User: The target is [ribosomal protein bS18]-alanine N-acetyltransferase from Oscillospiraceae.

Target sequence: MTIVPLSEENVQLFSQTAAKILPEAWSFETYQKQLSNSDDISFLALCNGEAAGFISVWCVCGEAEINNIGVLEKFRRMGIAKALFDSAYNAAKAEKWYLEVRESNLGAISFYEKLGFERVGMRKNFYTAPTENAVLMALQPTENGEINDI

Starting minibinder: SRLSRAELRAERQEAIKRRYFEEKYELRRARERALAEAGPGDRQDVQAAYVEALNELQKRSRKEFEAQ

Modelled complex:
């Protein structure tokens, strides 16, 4: 497994991978524009030369956010999502991490909790189609910047 | 003020972060409302507009933060 940053060389493969994983993925043109955004810290995972997953992260003023993370079904349960997060975590060196997730997405919430995220709030009726609360989750790096092991 | 120079900078930087967090939240709410109204062919345009607006918010916030 190889984790590589988003680049001109891989942005097409990156966007195709995101489109296979997420129904609401950004367009190729949107990811291409992110190549000039120094706050974007995104990575692509490769297994035997095949795209396996991605993470999209912004880091501004010492605070990072996960925009999207996903792994293709055939590559799940191989630790790829954690490896993607660890790469972004080490690159961002952020003081705090945030994300929002649908309250019903128990799998994602459990994954984030294993990474050390905690539930810190809720945004009532934040999501649409269908209407649903968002759980706000945060991670403040522990001493020495370590993340909790899974 | 009775605060040290370092404490005043930290206070101003924290205010910038709170404002960024609040404005970002409003952009995300606007995106969600727009997605609810969008047809399937318009969802990527909604996402592109959101990313553009958030990039501009990020640039402004970073500039303000670094000026402290």
């Amino acid at each position: 497994m190889t984790i590589v940053p988003l680049s001109e060389e891989n942005v097409q493969l990156f966007s195709q991978t995101a489109a296979k994983i997420l129904p609401e993925a950004w367009s190729f043109e949107t990811y291409q524009k992110q190549l000039s955004n120094s706050d974007d810290i995104s990575f692509l995972a490769l297994c035997n030369g095949e795209a396996a997953g991605f993470i999209s992260v912004w880091c501004v003023c010492g605070e990072a956010e996960i925009n999207n993370i996903g792994v293709l079904e055939k590559f799940r349960r191989m630790g790829i999502a954690k490896a993607l997060f660890d790469s972004a975590y080490n690159a961002a060196k952020a003081e705090k991490w945030y994300l929002e997730v649908r309250e019903s997405n128990l799998g994602a919430i459990s994954f984030y909790e294993k990474l050390g995220f905690e539930r810190v709030g809720m945004r009532k009726n934040f999501y649409t189609a269908p209407t649903e609360n968002a759980v706000l989750m945060a991670l403040q790096p522990t001493e020495n910047g370590e993340i909790n092991d899974i | 003020s009775r605060l040290s120079r370092a404490e005043l900078r930290a206070e101003r930087q924290e205010a910038i972060k709170r404002r960024y967090f609040e404005e970002k939240y409003e952009l995300r709410r606007a995106r969600e409302r727009a997605l609810a109204e969008a047809g399937p062919g318009d969802r990527q345009d909604v996402q592109a507009a959101y990313v553009e607006a958030l990039n501009e918010l990020q640039k402004r916030s970073r500039k303000e933060f670094e000026a402290q």

All structures and binding outcomes here are computed predictions, not measurements.

The first round is V51E, in the binder's second helix. What happens?

Model: Binder V51 rests against target W26, T30 and Q34. The variant is predicted to bind far worse, so the starting design remains the parent sequence. No reliable complex emerges, probably because a charged group is costly to bury beside the tryptophan.

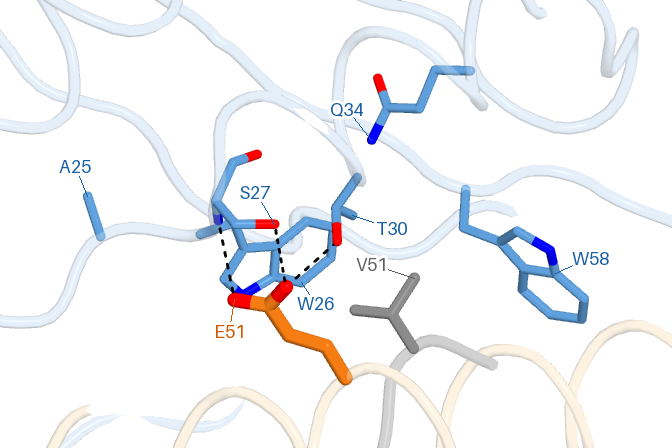
V51E near target W26, T30 and Q34, with the old side chain gray, the new one orange and target residues blue. Here and below, any dashes link polar atoms that lie close in one sampled model; a bond that most other predictions lack is treated as absent in the text.

User: What about A48L, a turn earlier?

Model: A48 only grazes target T30. Leucine outperforms it in silico and joins the parent sequence. It reaches target E29, T30 and K33, while binder E52 gains a salt bridge to K33. The longer side chain seems to fill unused space, outweighing a lost contact between binder Y50 and target W58.

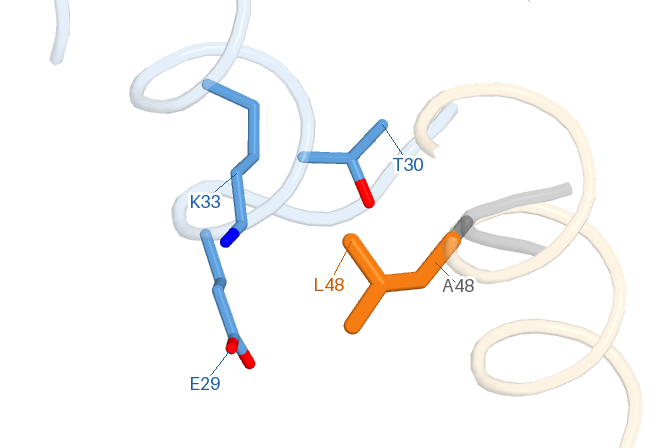
A48L beside target E29, T30 and K33.

User: And R28D, in the first helix?

Model: R28 forms salt bridges with target E65 and E100 and lies against F126. The modelled interface improves greatly, and the change is kept. D28 still touches F126, but gives up the salt bridges and puts a negative charge near E100. These contacts do not explain the gain.

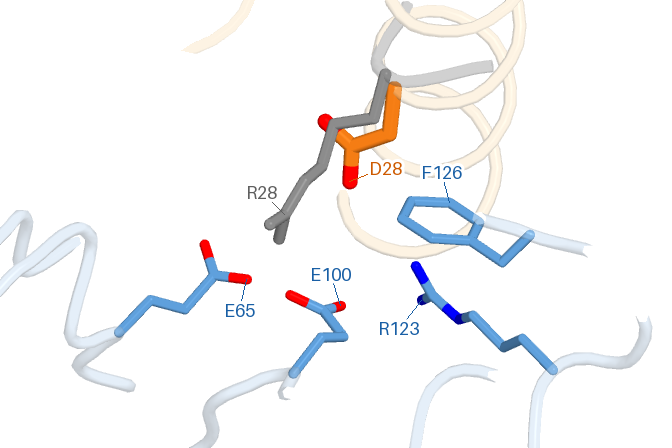
R28D among target E65, E100, R123 and F126.

User: How does F21P/D28I fare?

Model: F21, in the first helix, now just brushes target R123 and L136, while D28 touches F126. The pair is predicted to be severely damaging and is dropped. There is no dependable binding mode. Proline may disrupt the helix, though its effect cannot be separated from the isoleucine's.

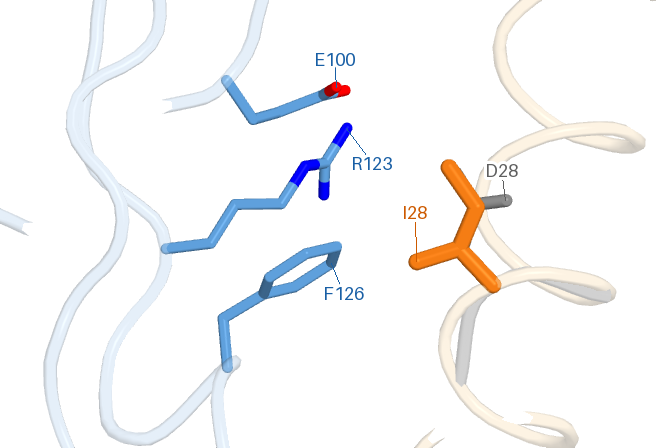
D28I with target E100, R123 and F126.

User: What does I16V/F65G do?

Model: Both sit by target C61: I16 skims it from the first helix, and F65 presses on it from the second. This is a far poorer predicted binder, so the parent sequence stands. Its placement on the target is uncertain. Glycine removes the ring and favors helices poorly, a plausible cause, but I16V may contribute.

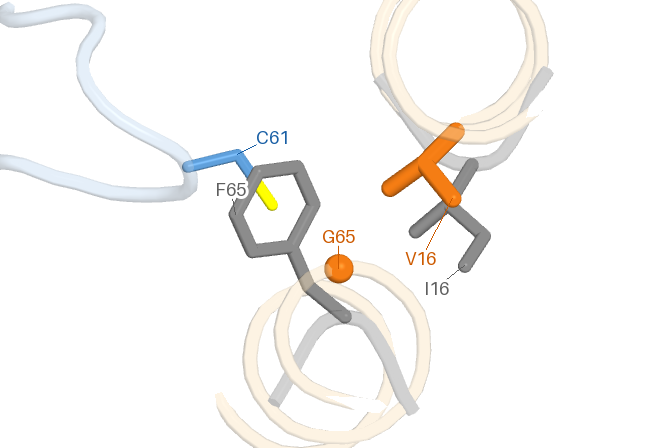
I16V/F65G around target C61.

User: And L48F/F65M?

Model: L48 lies across target E29, T30 and K33, and F65 meets C61. The variant underperforms in silico and is set aside. Both new side chains keep the same partners, and binder N55 even gains a hydrogen bond to target N37, so the contacts leave the decline unexplained.

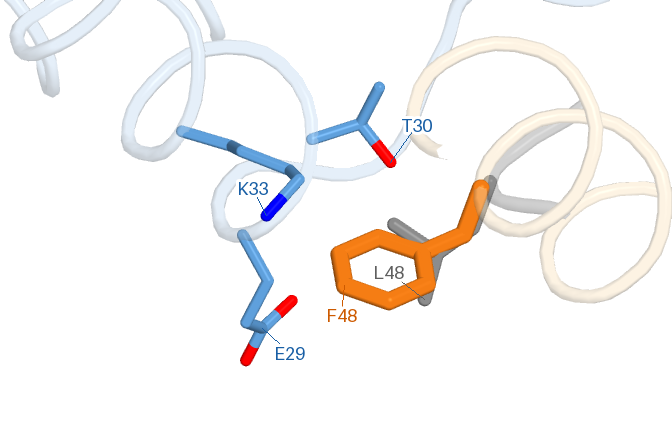
L48F against target E29, T30 and K33.

User: What happens with A36H?

Model: A36, late in the first helix, touches target T128. Histidine is predicted to be tolerated, with no clear gain, so the parent sequence keeps alanine. H36 also touches T128, which suggests there is room for a ring but little for it to add.

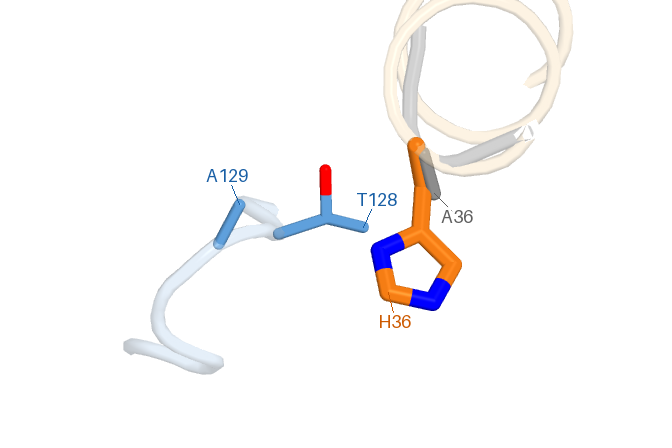
A36H next to target T128 and A129.

User: How about E32S/V51L?

Model: E32, in the first helix, lies against target F126 and Y127 and hydrogen-bonds with T128, including its backbone. V51 contacts target W26 and T30. The modelled interface deteriorates sharply, and neither change is kept. No convincing complex forms. Serine may be too short to hold the loop, or leucine may crowd its site.

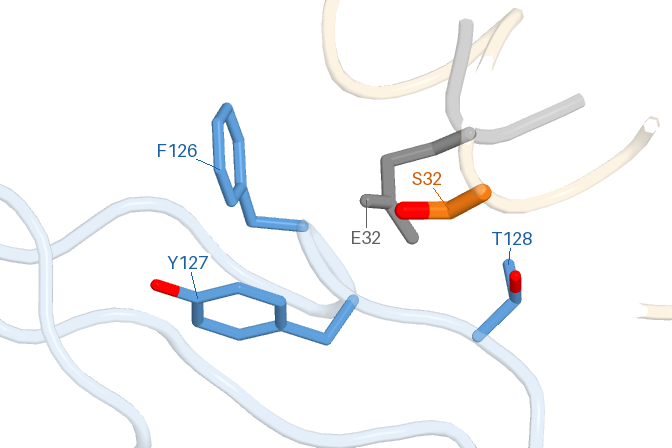
E32S by target F126, Y127 and T128.

User: What comes of D28L/E32H?

Model: D28 touches target F126 near E100, and E32 hydrogen-bonds to the adjoining loop at T128. The pair is predicted to bind much worse and is discarded. L28 still meets F126, and H32 meets F126 and Y127, but the bonds to T128 vanish. Their loss may outweigh new contacts from binder K24 and Y25 to target E100, although removing D28 could also matter.

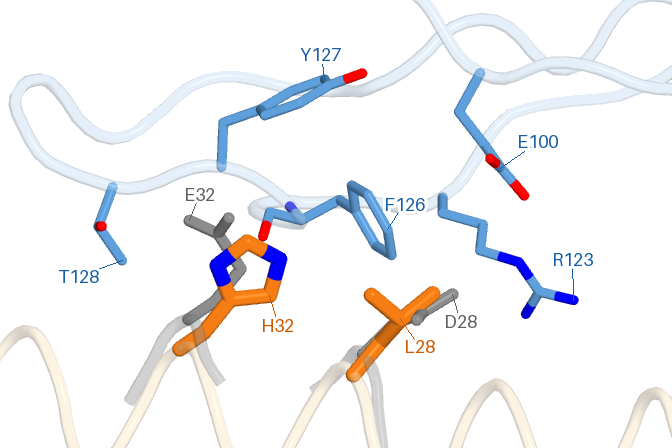
D28L/E32H with target E100, R123, F126, Y127 and T128.

User: And Y50F, in the second helix?

Model: Y50 has no consistent target contact in the parent sequence. The variant performs about equally in silico, so tyrosine stays. F50 makes only glancing contact with target W58, and the hydroxyl appears to matter little here.

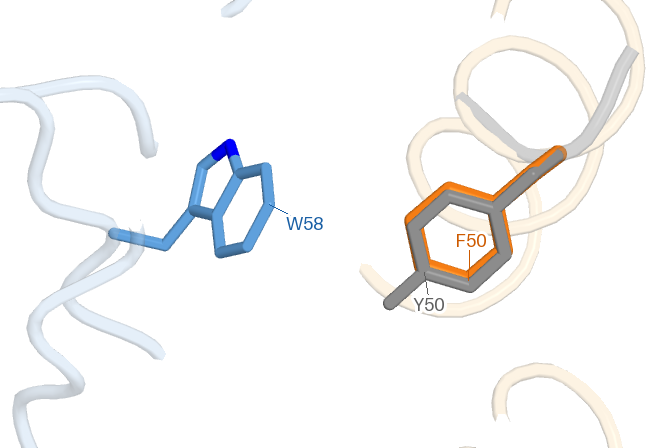
Y50F near target W58.

User: What about K17M/R31V, both in the first helix?

Model: K17 touches target C61 and forms a salt bridge with E95, while R31 scarcely reaches F126. The result is a much poorer predicted binder, and the parent sequence is unchanged. No trustworthy arrangement is found. Methionine cannot form the salt bridge, and valine is a weak helix former, so either change could be responsible.

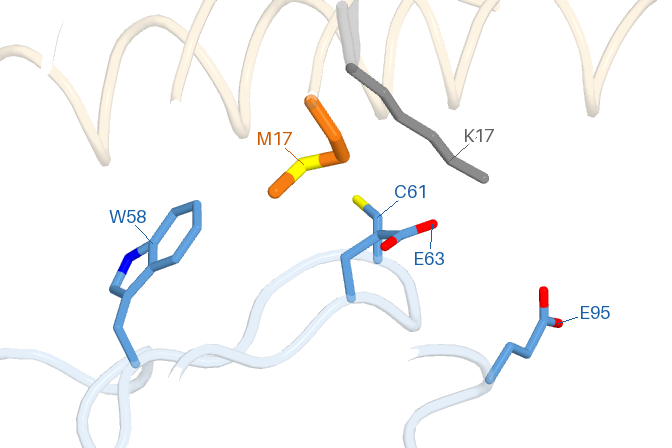
K17M among target W58, C61, E63 and E95.

User: And K17L/R31F at the same positions?

Model: Again K17 starts out paired with target E95, and R31 at the edge of F126. This variant also underperforms badly in silico and is dropped, with no well-defined complex. Both rounds replace positive charges with hydrophobic groups, hinting that charge matters against this acidic surface, but neither isolates a position.

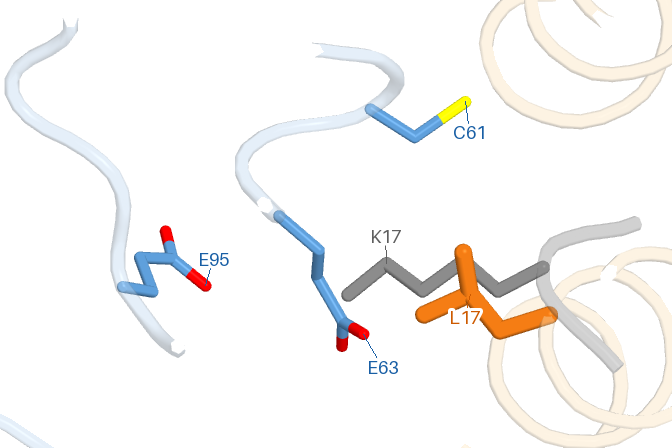
K17L beside target C61, E63 and E95.

User: What does F21W/L54V do?

Model: F21 lightly contacts target R123 and L136, and L54, in the second helix, rests on W58. The pair is predicted to be advantageous, and both changes enter the parent sequence. W21 lies against target E63, E65 and Y98 and hydrogen-bonds to E63. V54 retains target W58, which binder Y50 and V51 now also reach. The larger ring and its NH donor plausibly suit this acidic patch, while valine may let its neighbors approach, but the credit cannot be divided.

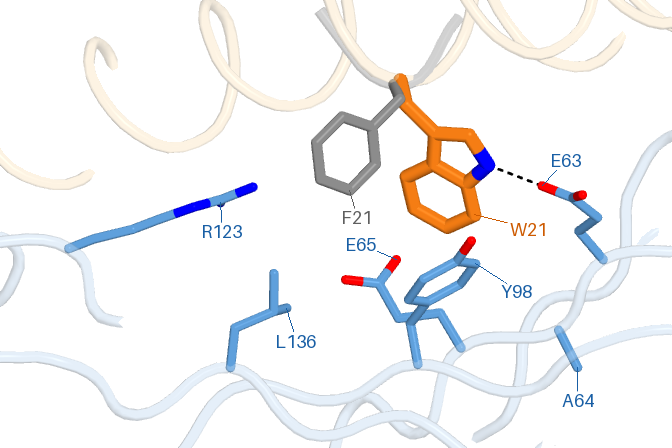
F21W with target E63, E65, Y98, R123 and L136.

User: How does L48A/Q58F fare?

Model: L48 contacts target T30 and K33. Q58, further along the second helix, hydrogen-bonds to target N37 and touches D39, W58 and V60. The variant is predicted to bind worse and is not kept. A48 hardly reaches T30, and binder E52 loses its salt bridge to K33. F58 keeps the packing but not the hydrogen bond, though binder N55 gains one to N37. Undoing the earlier gain at position 48 is a likely contributor.

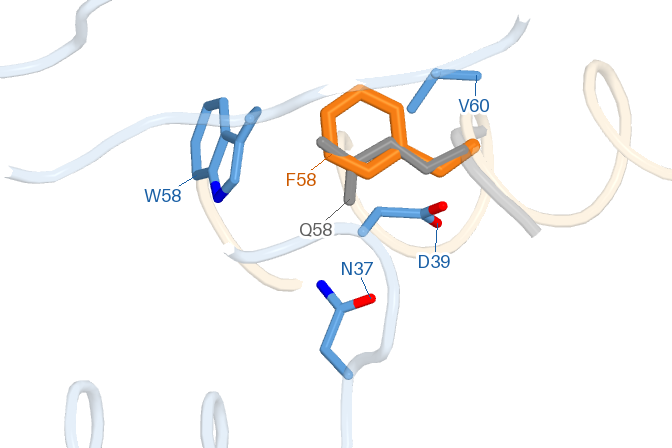
Q58F near target N37, D39, W58 and V60.

User: What about K24N/K59Q?

Model: K24, in the first helix, lies on target W58 and forms a salt bridge with E65. K59, in the second, just brushes D39. These changes are predicted to be highly damaging, so both lysines stay. The binder has no reliable placement. Asparagine is short and neutral, making the E65 pairing a likely casualty, though K59Q removes positive charge too.

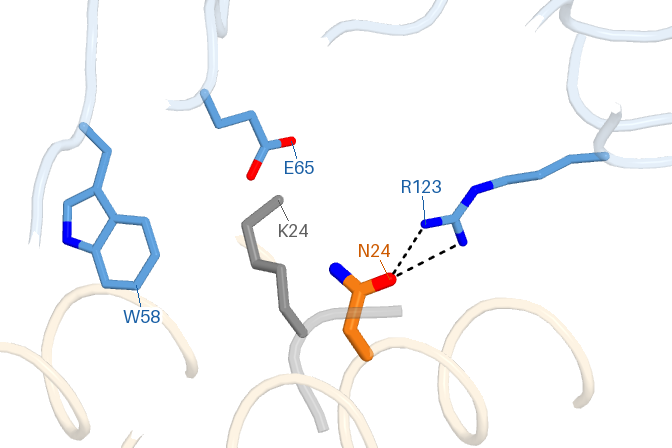
K24N by target W58, E65 and R123.

User: And K17R?

Model: K17 now forms salt bridges with target E63 and E95. Arginine is predicted to bind about as well, and the parent sequence keeps lysine. R17 retains the E95 bridge and hydrogen-bonds to the backbone of target C61. It touches E63 without a salt bridge, and binder E14 now sits near that like charge. The gains and losses may cancel.

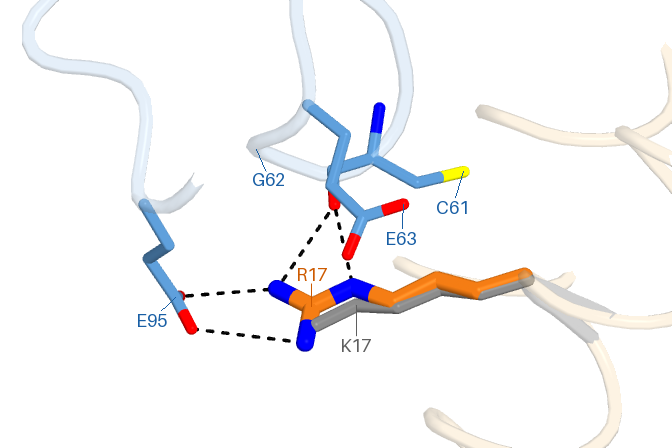
K17R with target C61, G62, E63 and E95.

User: Which design comes out best overall?

Model: The one carrying F21W/R28D/A48L/L54V, which is predicted to bind far better than the start and has a confidently modelled interface.

Final sequence: SRLSRAELRAERQEAIKRRYWEEKYELDRARERALAEAGPGDRQDVQLAYVEAVNELQKRSRKEFEAQ

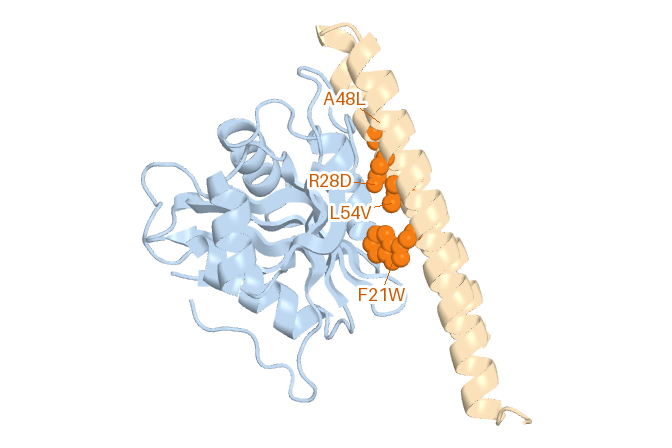
The whole final complex, with the target pale blue, the binder pale orange and side chains that differ from the start as orange spheres.

User: What does this target want from a binder?

Model: On the binder's first helix, the predictions favor positive side chains facing the target's acidic residues: lysine or arginine at 17 for E95, and lysine at 24 for E65. They also favor tryptophan at 21 against target E63 and Y98, and glutamate at 32 to hydrogen-bond with the T128 loop. These preferences rest largely on paired changes. Position 28 strongly prefers aspartate to arginine despite its acidic neighbors, so charge matching alone is an unreliable guide.

On the second helix, they favor moderately sized hydrophobic groups: leucine at 48 for target T30 and K33, valine at 51 for W26, and valine at 54, together with binder W21, for target W58. The best design also retains glutamine at 58 for target N37, arginine at 62 for D39 and phenylalanine at 65 for C61. Histidine at 36 and phenylalanine at 50 are tolerated.

The predictions argue against glutamate at 51 and, less directly, against proline at 21, glycine at 65, stripping positive charge from 17 or 24, and giving up the loop hydrogen bonds at 32.